A tyrosine sits at the end of the first helix of this target, offering a broad aromatic ring and a hydroxyl that can hydrogen-bond. The target is a DUF4258 domain-containing protein from unclassified Betaproteobacteria, possibly just one domain of it, and the binder is a nanobody. Every structure and binding effect here is computed, and none has been measured.

Target sequence: MEVAAMATYFTEHARARMQQRGISAAAIDMLLSYGRTSHDHHGGEIVFFDKAARERLAKQDPAAARLARTYAVLGSDGMVVTVGHRYRRIRH

Starting nanobody: QVQLQESGGGLVQAGGSLRLSCAASGSVSRFARFTWYRQAPGKQREWVATMLILSGAMYASSVEGRFTLSRDNAKNTVYLQMNSLKPEDTAVYYCNLRQLGREYWGQGTQVTVSS

Computed backbone of the complex, before any changes:
């Protein structure tokens, strides 16, 4: 069931990135629940924690620095097409 | 905008069952996270259960084994099947939806369990 759910919501590329970068399903659940979207120039959406959300995460669990940098890219069909950790500011 | 409508509450004898529904309308994401809370008179609102996107359902220890969440994606509706009800389950049950940094609440539905 969970493997089928992953294929339902994530491209094969996104699932590979989760493995490569150590990004858990729980981290993505948090991101999709509490994150903010920004539209990129190519019709996609990037989901990330804004400054207020990162500050809240740090207060609740100081070890959550990697979670706070997590982002996801959504395709036009709503699937997660890639994931990663942000090391630079997300523009606009 | 998202609107939530709970239904299915009522009066039931201890040991009985009820099924609550939370129907979401408007711009509902496939990644919407649904949570049930409840609040008894004079008490703080307490978490009951959450339908996670990827990790299944989670339940408060007080209801685990008795309550079951399910979701009908075609109707954007989440169900809370409540079995083996106890007087301690008496409360107003609220549906909460969280998606992409936004939070929405329903108006609540009363559940009353008589001994």
């Amino acid at each position: 069931m969970e493997v089928a759910a992953m294929a339902t919501y994530f491209t094969e590329h996104a699932r590979a990135r989760m493995q490569q970068r150590g990004i858990s399903a729980a981290a993505i659940d948090m991101l999709l629940s509490y994150g903010r979207t920004s539209h990129d120039h190519h019709g996609g959406e990037i989901v990330f924690f804004d400054k207020a959300a990162r500050e809240r995460l740090a207060k609740q669990d100081p070890a959550a620095a990697r979670l706070a940098r997590t982002y996801a890219v959504l395709g036009s069909d709503g699937m997660v097409v890639t994931v990663g950790h942000r090391y630079r500011r997300i523009r606009h | 905008q998202v609107q939530l409508q709970e239904s299915g509450g009522g009066l039931v004898q201890a040991g009985g069952s009820l099924r609550l529904s939370c129907a979401a309308s408007g711009s509902v994401s496939r990644f919407a996270r649904f949570t049930w809370y409840r609040q008894a008179p004079g008490k703080q609102r307490e978490w009951v259960a959450t339908m996670l996107i990827l990790s299944g359902a989670m339940y408060a220890s007080s209801v685990e084994g008795r309550f079951t969440l399910s979701r009908d994606n075609a109707k954007n509706t989440v169900y809370l099947q409540m079995n083996s009800l106890k007087p301690e389950d008496t409360a107003v049950y609220y549906c909460n939806l969280r998606q992409l940094g936004r939070e929405y609440w329903g108006q609540g539905t009363q559940v009353t369990v008589s001994s």

Numbering runs sequentially along each chain, with no antibody scheme, and mutations are always in the binder. Each trial is compared with the working design, the best so far. At first that is the starting nanobody, which has no reliable modelled placement on the target.

What happens with R to M at position 30, F to W at 31 and R to N at 33 in CDR1, plus G to R at 101 in CDR3? Predicted binding is essentially unchanged, so the mutations are dropped. CDR1 loses positive charge and CDR3 gains some, but the nanobody still finds no settled position.

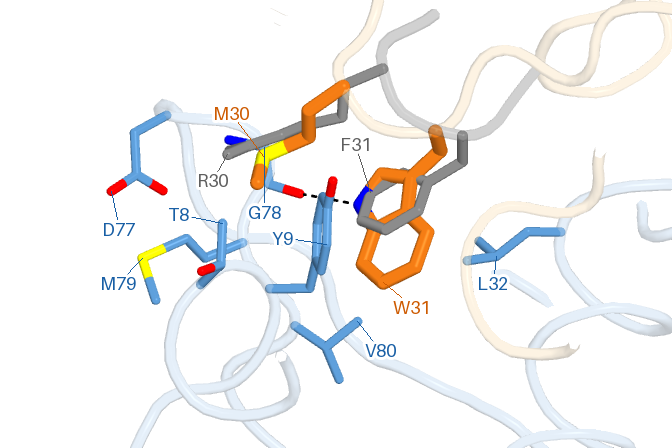
F to W at 31 and R to M at 30 near target Y9, L32 and M79, with old side chains gray, new ones orange and target residues blue. Each close-up shows one of several predicted models, with close polar atoms joined by dashes; the text counts only contacts that most of the models share.

How does R to F at position 30 fare alone? The modelled interaction gets weaker, and the starting sequence stays. An aromatic ring replaces a flexible charged chain, but neither version docks convincingly, so contacts cannot explain the drop.

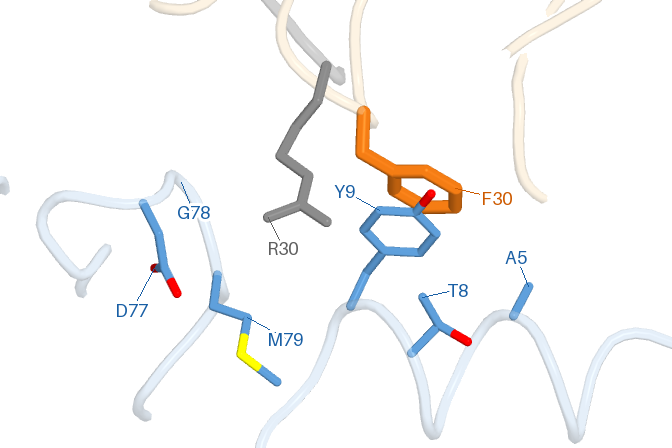
R to F at 30, with target T8, Y9 and M79.

What about F to T at position 31, I to L at 53 and L to N at 54 in CDR2, and R to S at 98? Predicted binding is reduced, and the set is discarded. It removes hydrophobic surface overall, though with the placement still uncertain no mutation can be singled out.

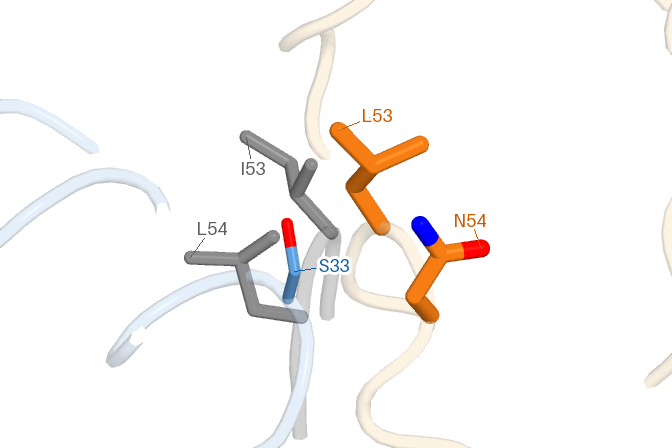
L to N at 54 and I to L at 53 near target S33, with the old binder laid onto the new pose.

Does L to F at position 54 make a difference? Predicted binding stays about level, and leucine remains. The larger hydrophobic side chain leaves the binding mode unresolved.

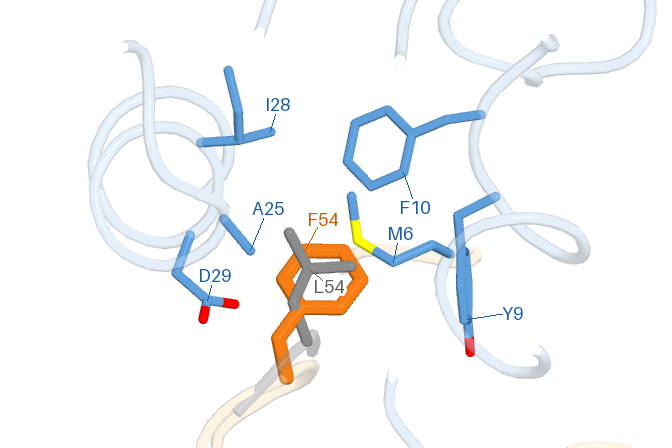
L to F at 54, with target M6, F10 and I28.

What comes of S to N at position 29, R to F at 30, R to Q at 33 and L to F at 52? The modelled interface improves, and this becomes the working design, now with a well-defined pose. Binder F30 rests against target Y9, binder Q33 touches and hydrogen-bonds to target S33, and binder F52 lies against target D29. Binder N29 has no consistent partner. Neutral side chains may suit this largely uncharged patch better than arginines, but the credit belongs to the group, especially as F30 alone did not help.

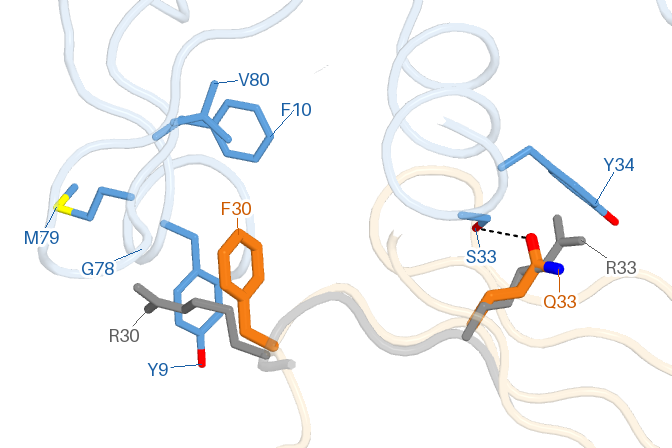
R to F at 30 and R to Q at 33, with target Y9, S33 and Y34.

Next, what of F to P at position 31, I to V at 53, L to V at 54 and G to Y at 101? The modelled interface deteriorates, so none is kept. Binder L54 reaches into a hydrophobic patch including target M6, F10, A25 and I28. The shorter valine loses M6, along with a backbone hydrogen bond to target E2. Binder Y101 only grazes the surface where glycine made backbone bonds to target S33 and G35. Binder P31 and V53 both gain target Y9 while F30 loses it, a rearrangement that apparently fails to compensate.

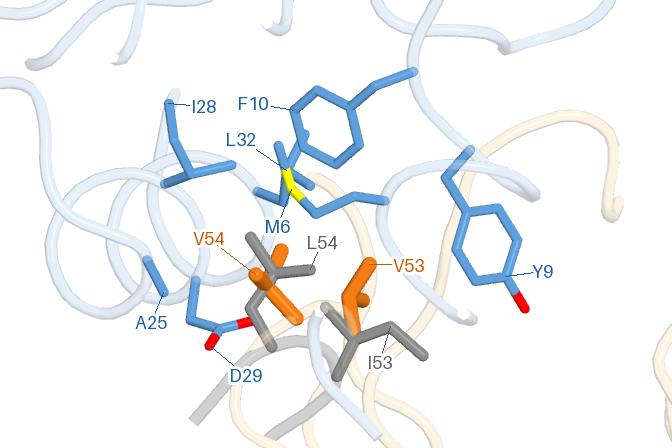
L to V at 54 and I to V at 53, with target M6, Y9, F10 and I28.

How do F to L at position 30 and F to Y at 52 compare? Predicted binding is reduced, and both phenylalanines stay. The new residues keep the same target partners, Y9 and D29, but binder Q33 stops packing against target S33 and binder I53 leaves target A5. A subtle shift in fit may be responsible.

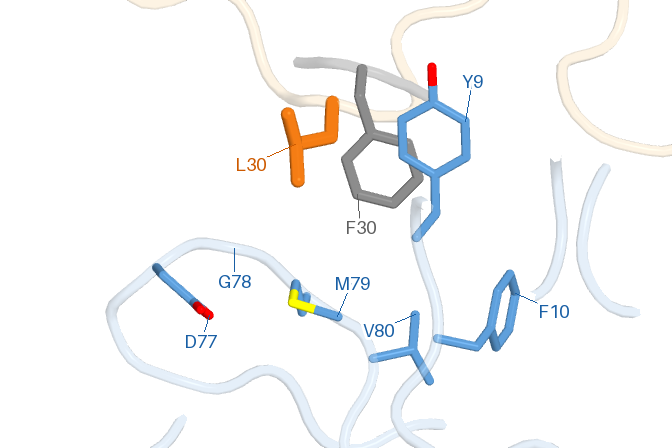
F to L at 30, with target Y9, F10 and M79.

What follows from F to T at position 30, F to M at 31, L to Y at 100 and G to W at 101? The modelled interaction gets much weaker, and the variant is set aside with no dependable pose. In the working design, binder F30 and F31 cover target Y9 and L32, while binder L100 nestles against target T37 and V47. Removing rings from CDR1 and crowding CDR3 could each disturb that arrangement.

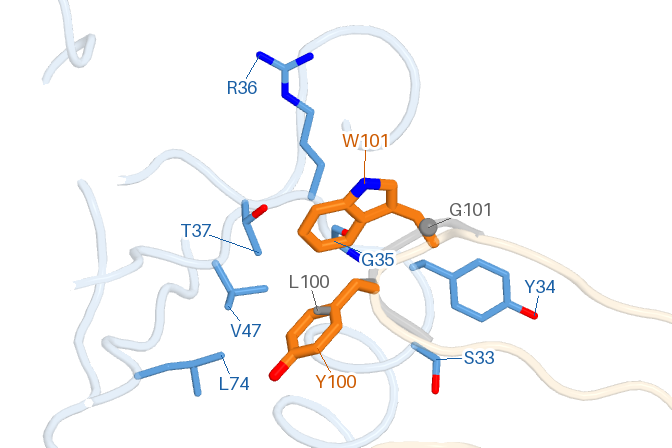
L to Y at 100 and G to W at 101 near target G35, T37 and V47, with the variant laid onto the earlier design's pose.

What does G to Y at position 101 do by itself? The modelled interface deteriorates, so glycine stays. The tyrosine touches target R36, but the backbone bonds to target S33 and G35 disappear, as does binder Q33's packing. Glycine probably permits a close approach or a backbone shape that tyrosine cannot match.

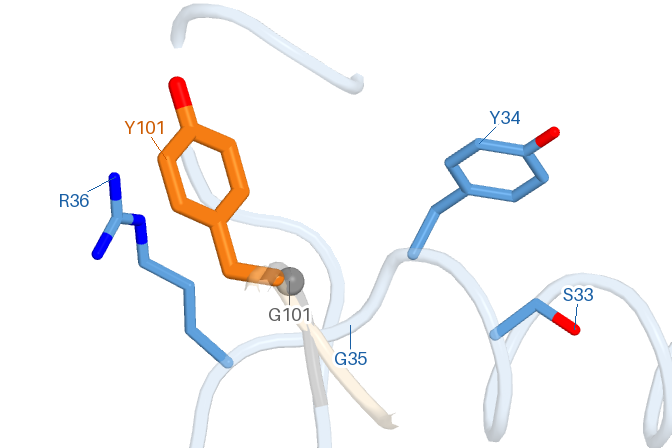
G to Y at 101, with target S33, G35 and R36.

And F to R at position 30, F to L at 31, Q to M at 33 and L to F at 100? Predicted binding is sharply reduced, the pose becomes uncertain, and the set is dropped. Methionine cannot reproduce glutamine's hydrogen bond to target S33, and the partners of target Y9, L32 and V47 all change too, so the cause cannot be isolated.

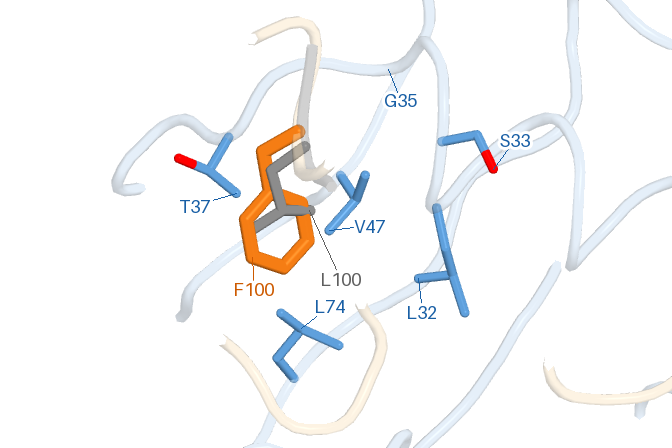
L to F at 100, with target L32, T37 and V47.

Where do L to N at position 100 and G to L at 101 lead? The modelled interface deteriorates badly and loses its clear placement, so neither is kept. A polar amide replaces the leucine facing target V47, and a side chain appears where glycine bonded to the target backbone. Either could unseat CDR3.

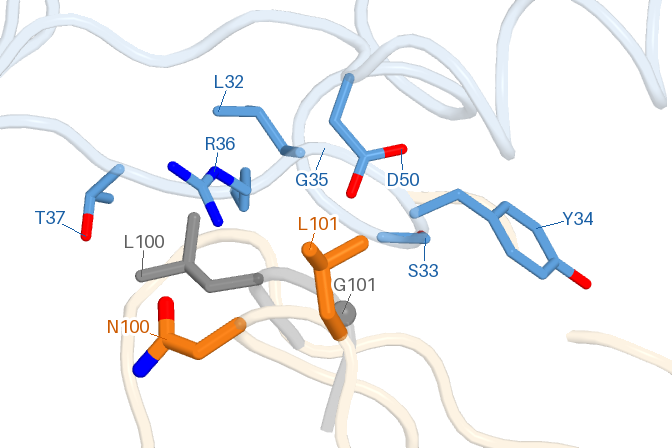
L to N at 100 and G to L at 101 near target L32, G35 and T37, with the variant laid onto the earlier design's pose.

What is the effect of Q to N at position 33 with L to K at 54? The modelled interaction gets far weaker, with no trustworthy pose, and both are discarded. Asparagine has less reach toward target S33, and lysine brings a charge to the hydrophobic patch around target F10 and I28. Both are plausible costs.

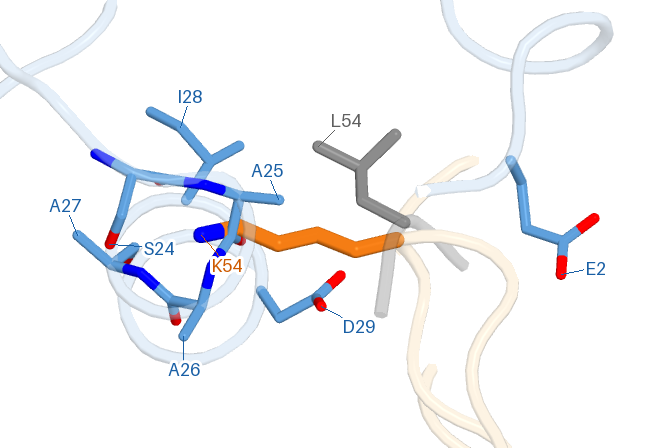
L to K at 54 near target A25, I28 and D29, with the variant laid onto the earlier design's pose.

How about F to K at position 52? Predicted binding is about the same, and the working design keeps phenylalanine. Lysine also lies against target D29, but no salt bridge appears despite the opposite charges, and binder Q33 loses its packing on target S33. A ring seems optional here.

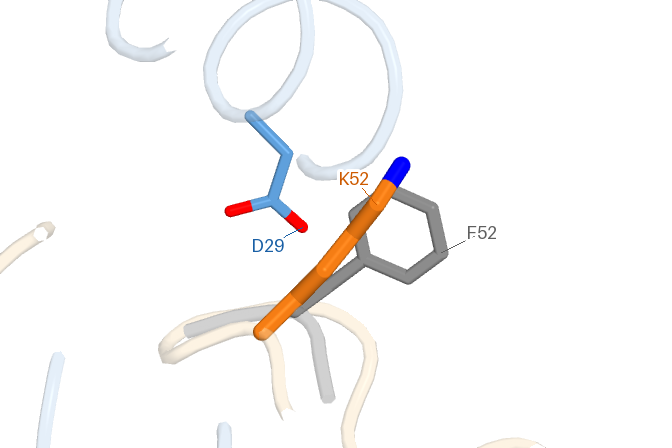
F to K at 52, with target D29.

What do F to Y at position 30 and L to Y at 54 bring? Predicted binding falls steeply, the docking turns unreliable, and the pair is dropped. Each adds a hydroxyl at a packing position, and at 54 the ring may also be too bulky for the space between target M6, F10 and I28.

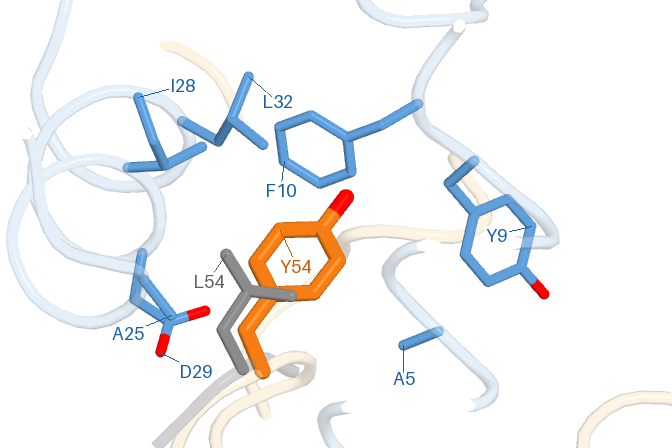
L to Y at 54, with target F10, A25 and I28.

Does I to L at position 53 matter? The modelled interface improves greatly, giving a new working design. Isoleucine touches only target A5. Leucine keeps that contact, reaches target F10 and gains a backbone hydrogen bond to target D29. The residues are isomers, so shape is the likely reason: branching farther from the backbone may let CDR2 settle closer.

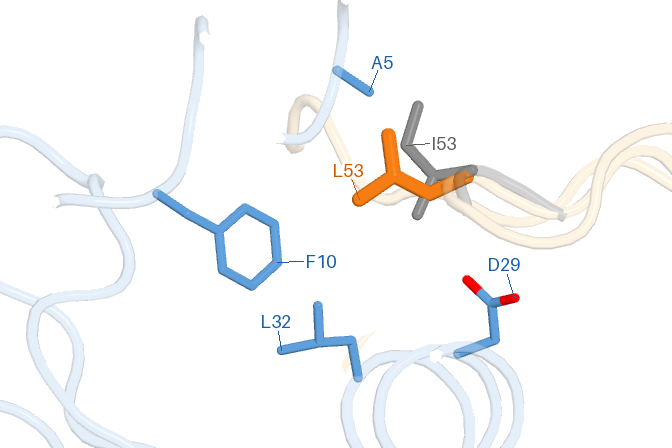
I to L at 53, with target A5, F10 and D29.

What happens with R to Q at position 98 and Q to N at 99? The modelled interaction gets stronger, and both are carried forward. Local contacts hardly change: position 98 still lies against target S33 and Y34, and 99 only brushes the surface. In CDR1, however, binder N29 gains target G78, and binder F30 gains target L74 and takes over target L32 from binder F31. The benefit may be indirect, and cannot be assigned to either mutation.

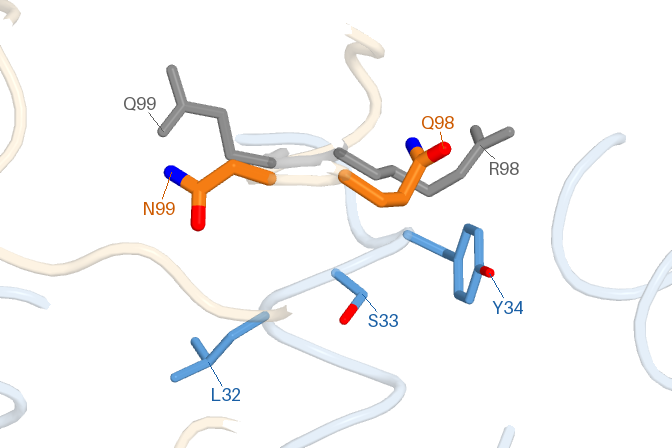
R to Q at 98 and Q to N at 99, with target L32, S33 and Y34.

How does L to P at position 100 fare? Predicted binding is greatly reduced, so leucine stays. Proline still touches target L32 and V47 but loses T37 and the backbone bonds to target L32 and S33. Neighbouring binder G101 loses its bond to target S33 too. Proline's rigid ring and missing backbone NH probably disrupt this pairing.

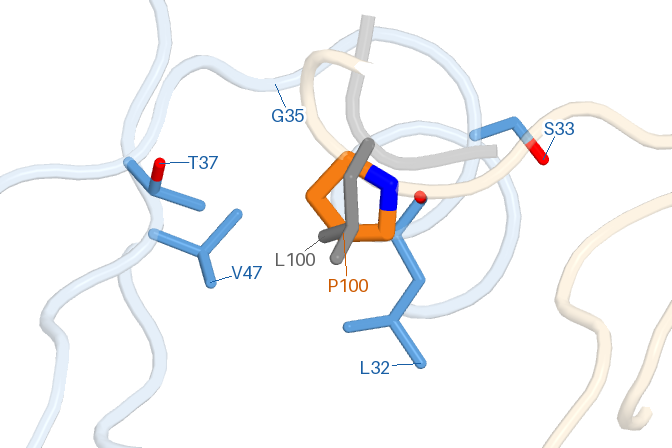
L to P at 100, with target L32, S33, T37 and V47.

What about F to R at position 52 with S to I at 55? The modelled interaction gets weaker, and neither is kept. Arginine lies against target D29 without a salt bridge. Isoleucine gains packing on target A25 and A26 but gives up serine's side-chain hydrogen bond to D29, and binder Q33 loses its bond to target S33. Those polar losses may outweigh the gains, which include a bond from binder N73 to target Y9.

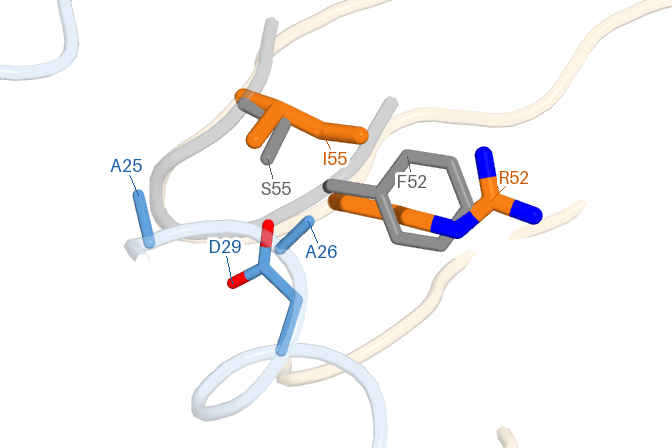
S to I at 55 and F to R at 52, with target A25, A26 and D29.

What does L to D at position 100 do? The modelled interface deteriorates sharply, and the mutation is dropped. Aspartate keeps the backbone bonds and even hydrogen-bonds to target T37, but leucine's packing on target L32, T37 and V47 is gone. Binder L54 also loses its bond to target E2. A charge appears to be a poor fit for this hydrophobic spot.

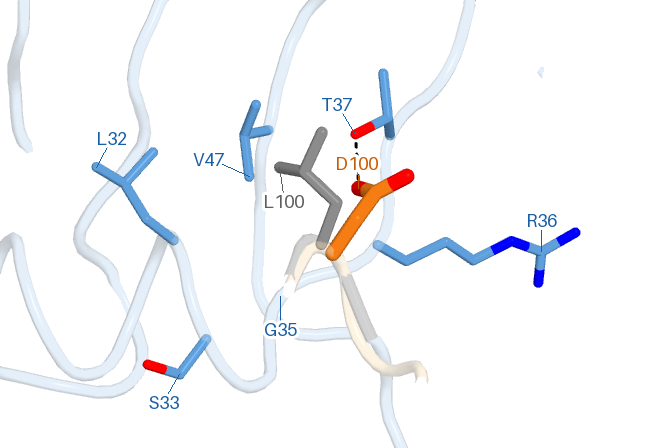
L to D at 100, with target L32, T37 and V47.

The best design overall carries N29, F30, Q33, F52, L53, Q98 and N99. Its predicted binding is greatly improved over the start, and its modelled interface is well defined.

Final nanobody: QVQLQESGGGLVQAGGSLRLSCAASGSVNFFAQFTWYRQAPGKQREWVATMFLLSGAMYASSVEGRFTLSRDNAKNTVYLQMNSLKPEDTAVYYCNLQNLGREYWGQGTQVTVSS

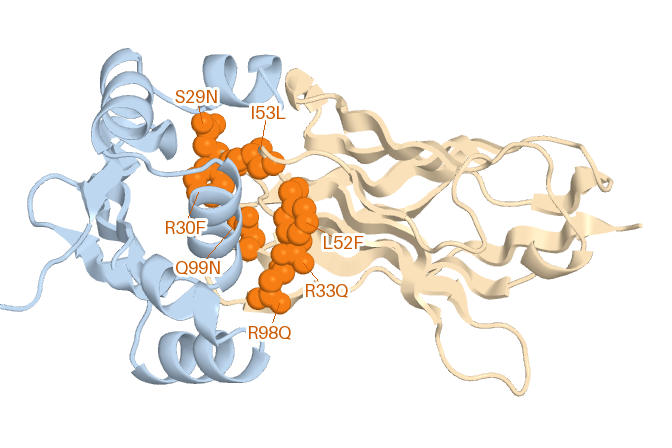
The whole final complex, with the target pale blue, the binder pale orange and side chains that differ from the start as orange spheres.

For this target, the predictions favor hydrophobic side chains of the right shape, held in place by backbone hydrogen bonds. In CDR3, that means leucine at 100 against target L32, T37 and V47, followed by glycine at 101 bonding to target S33 and G35. In CDR2, it means leucine at 53 against target A5 and Y9, and leucine at 54 in the patch around target M6, F10 and I28. Serine at 55 adds hydrogen bonding to target D29, while position 52 is more forgiving.

With less certainty, since these changed in groups, they favor phenylalanine at 30 against target Y9, L32 and L74, and neutral glutamines at 33 and 98 beside target S33 and Y34. They argue against proline or aspartate at 100 and bulk at 101, and more tentatively against polar or charged residues at 54 and giving up the hydroxyl at 55.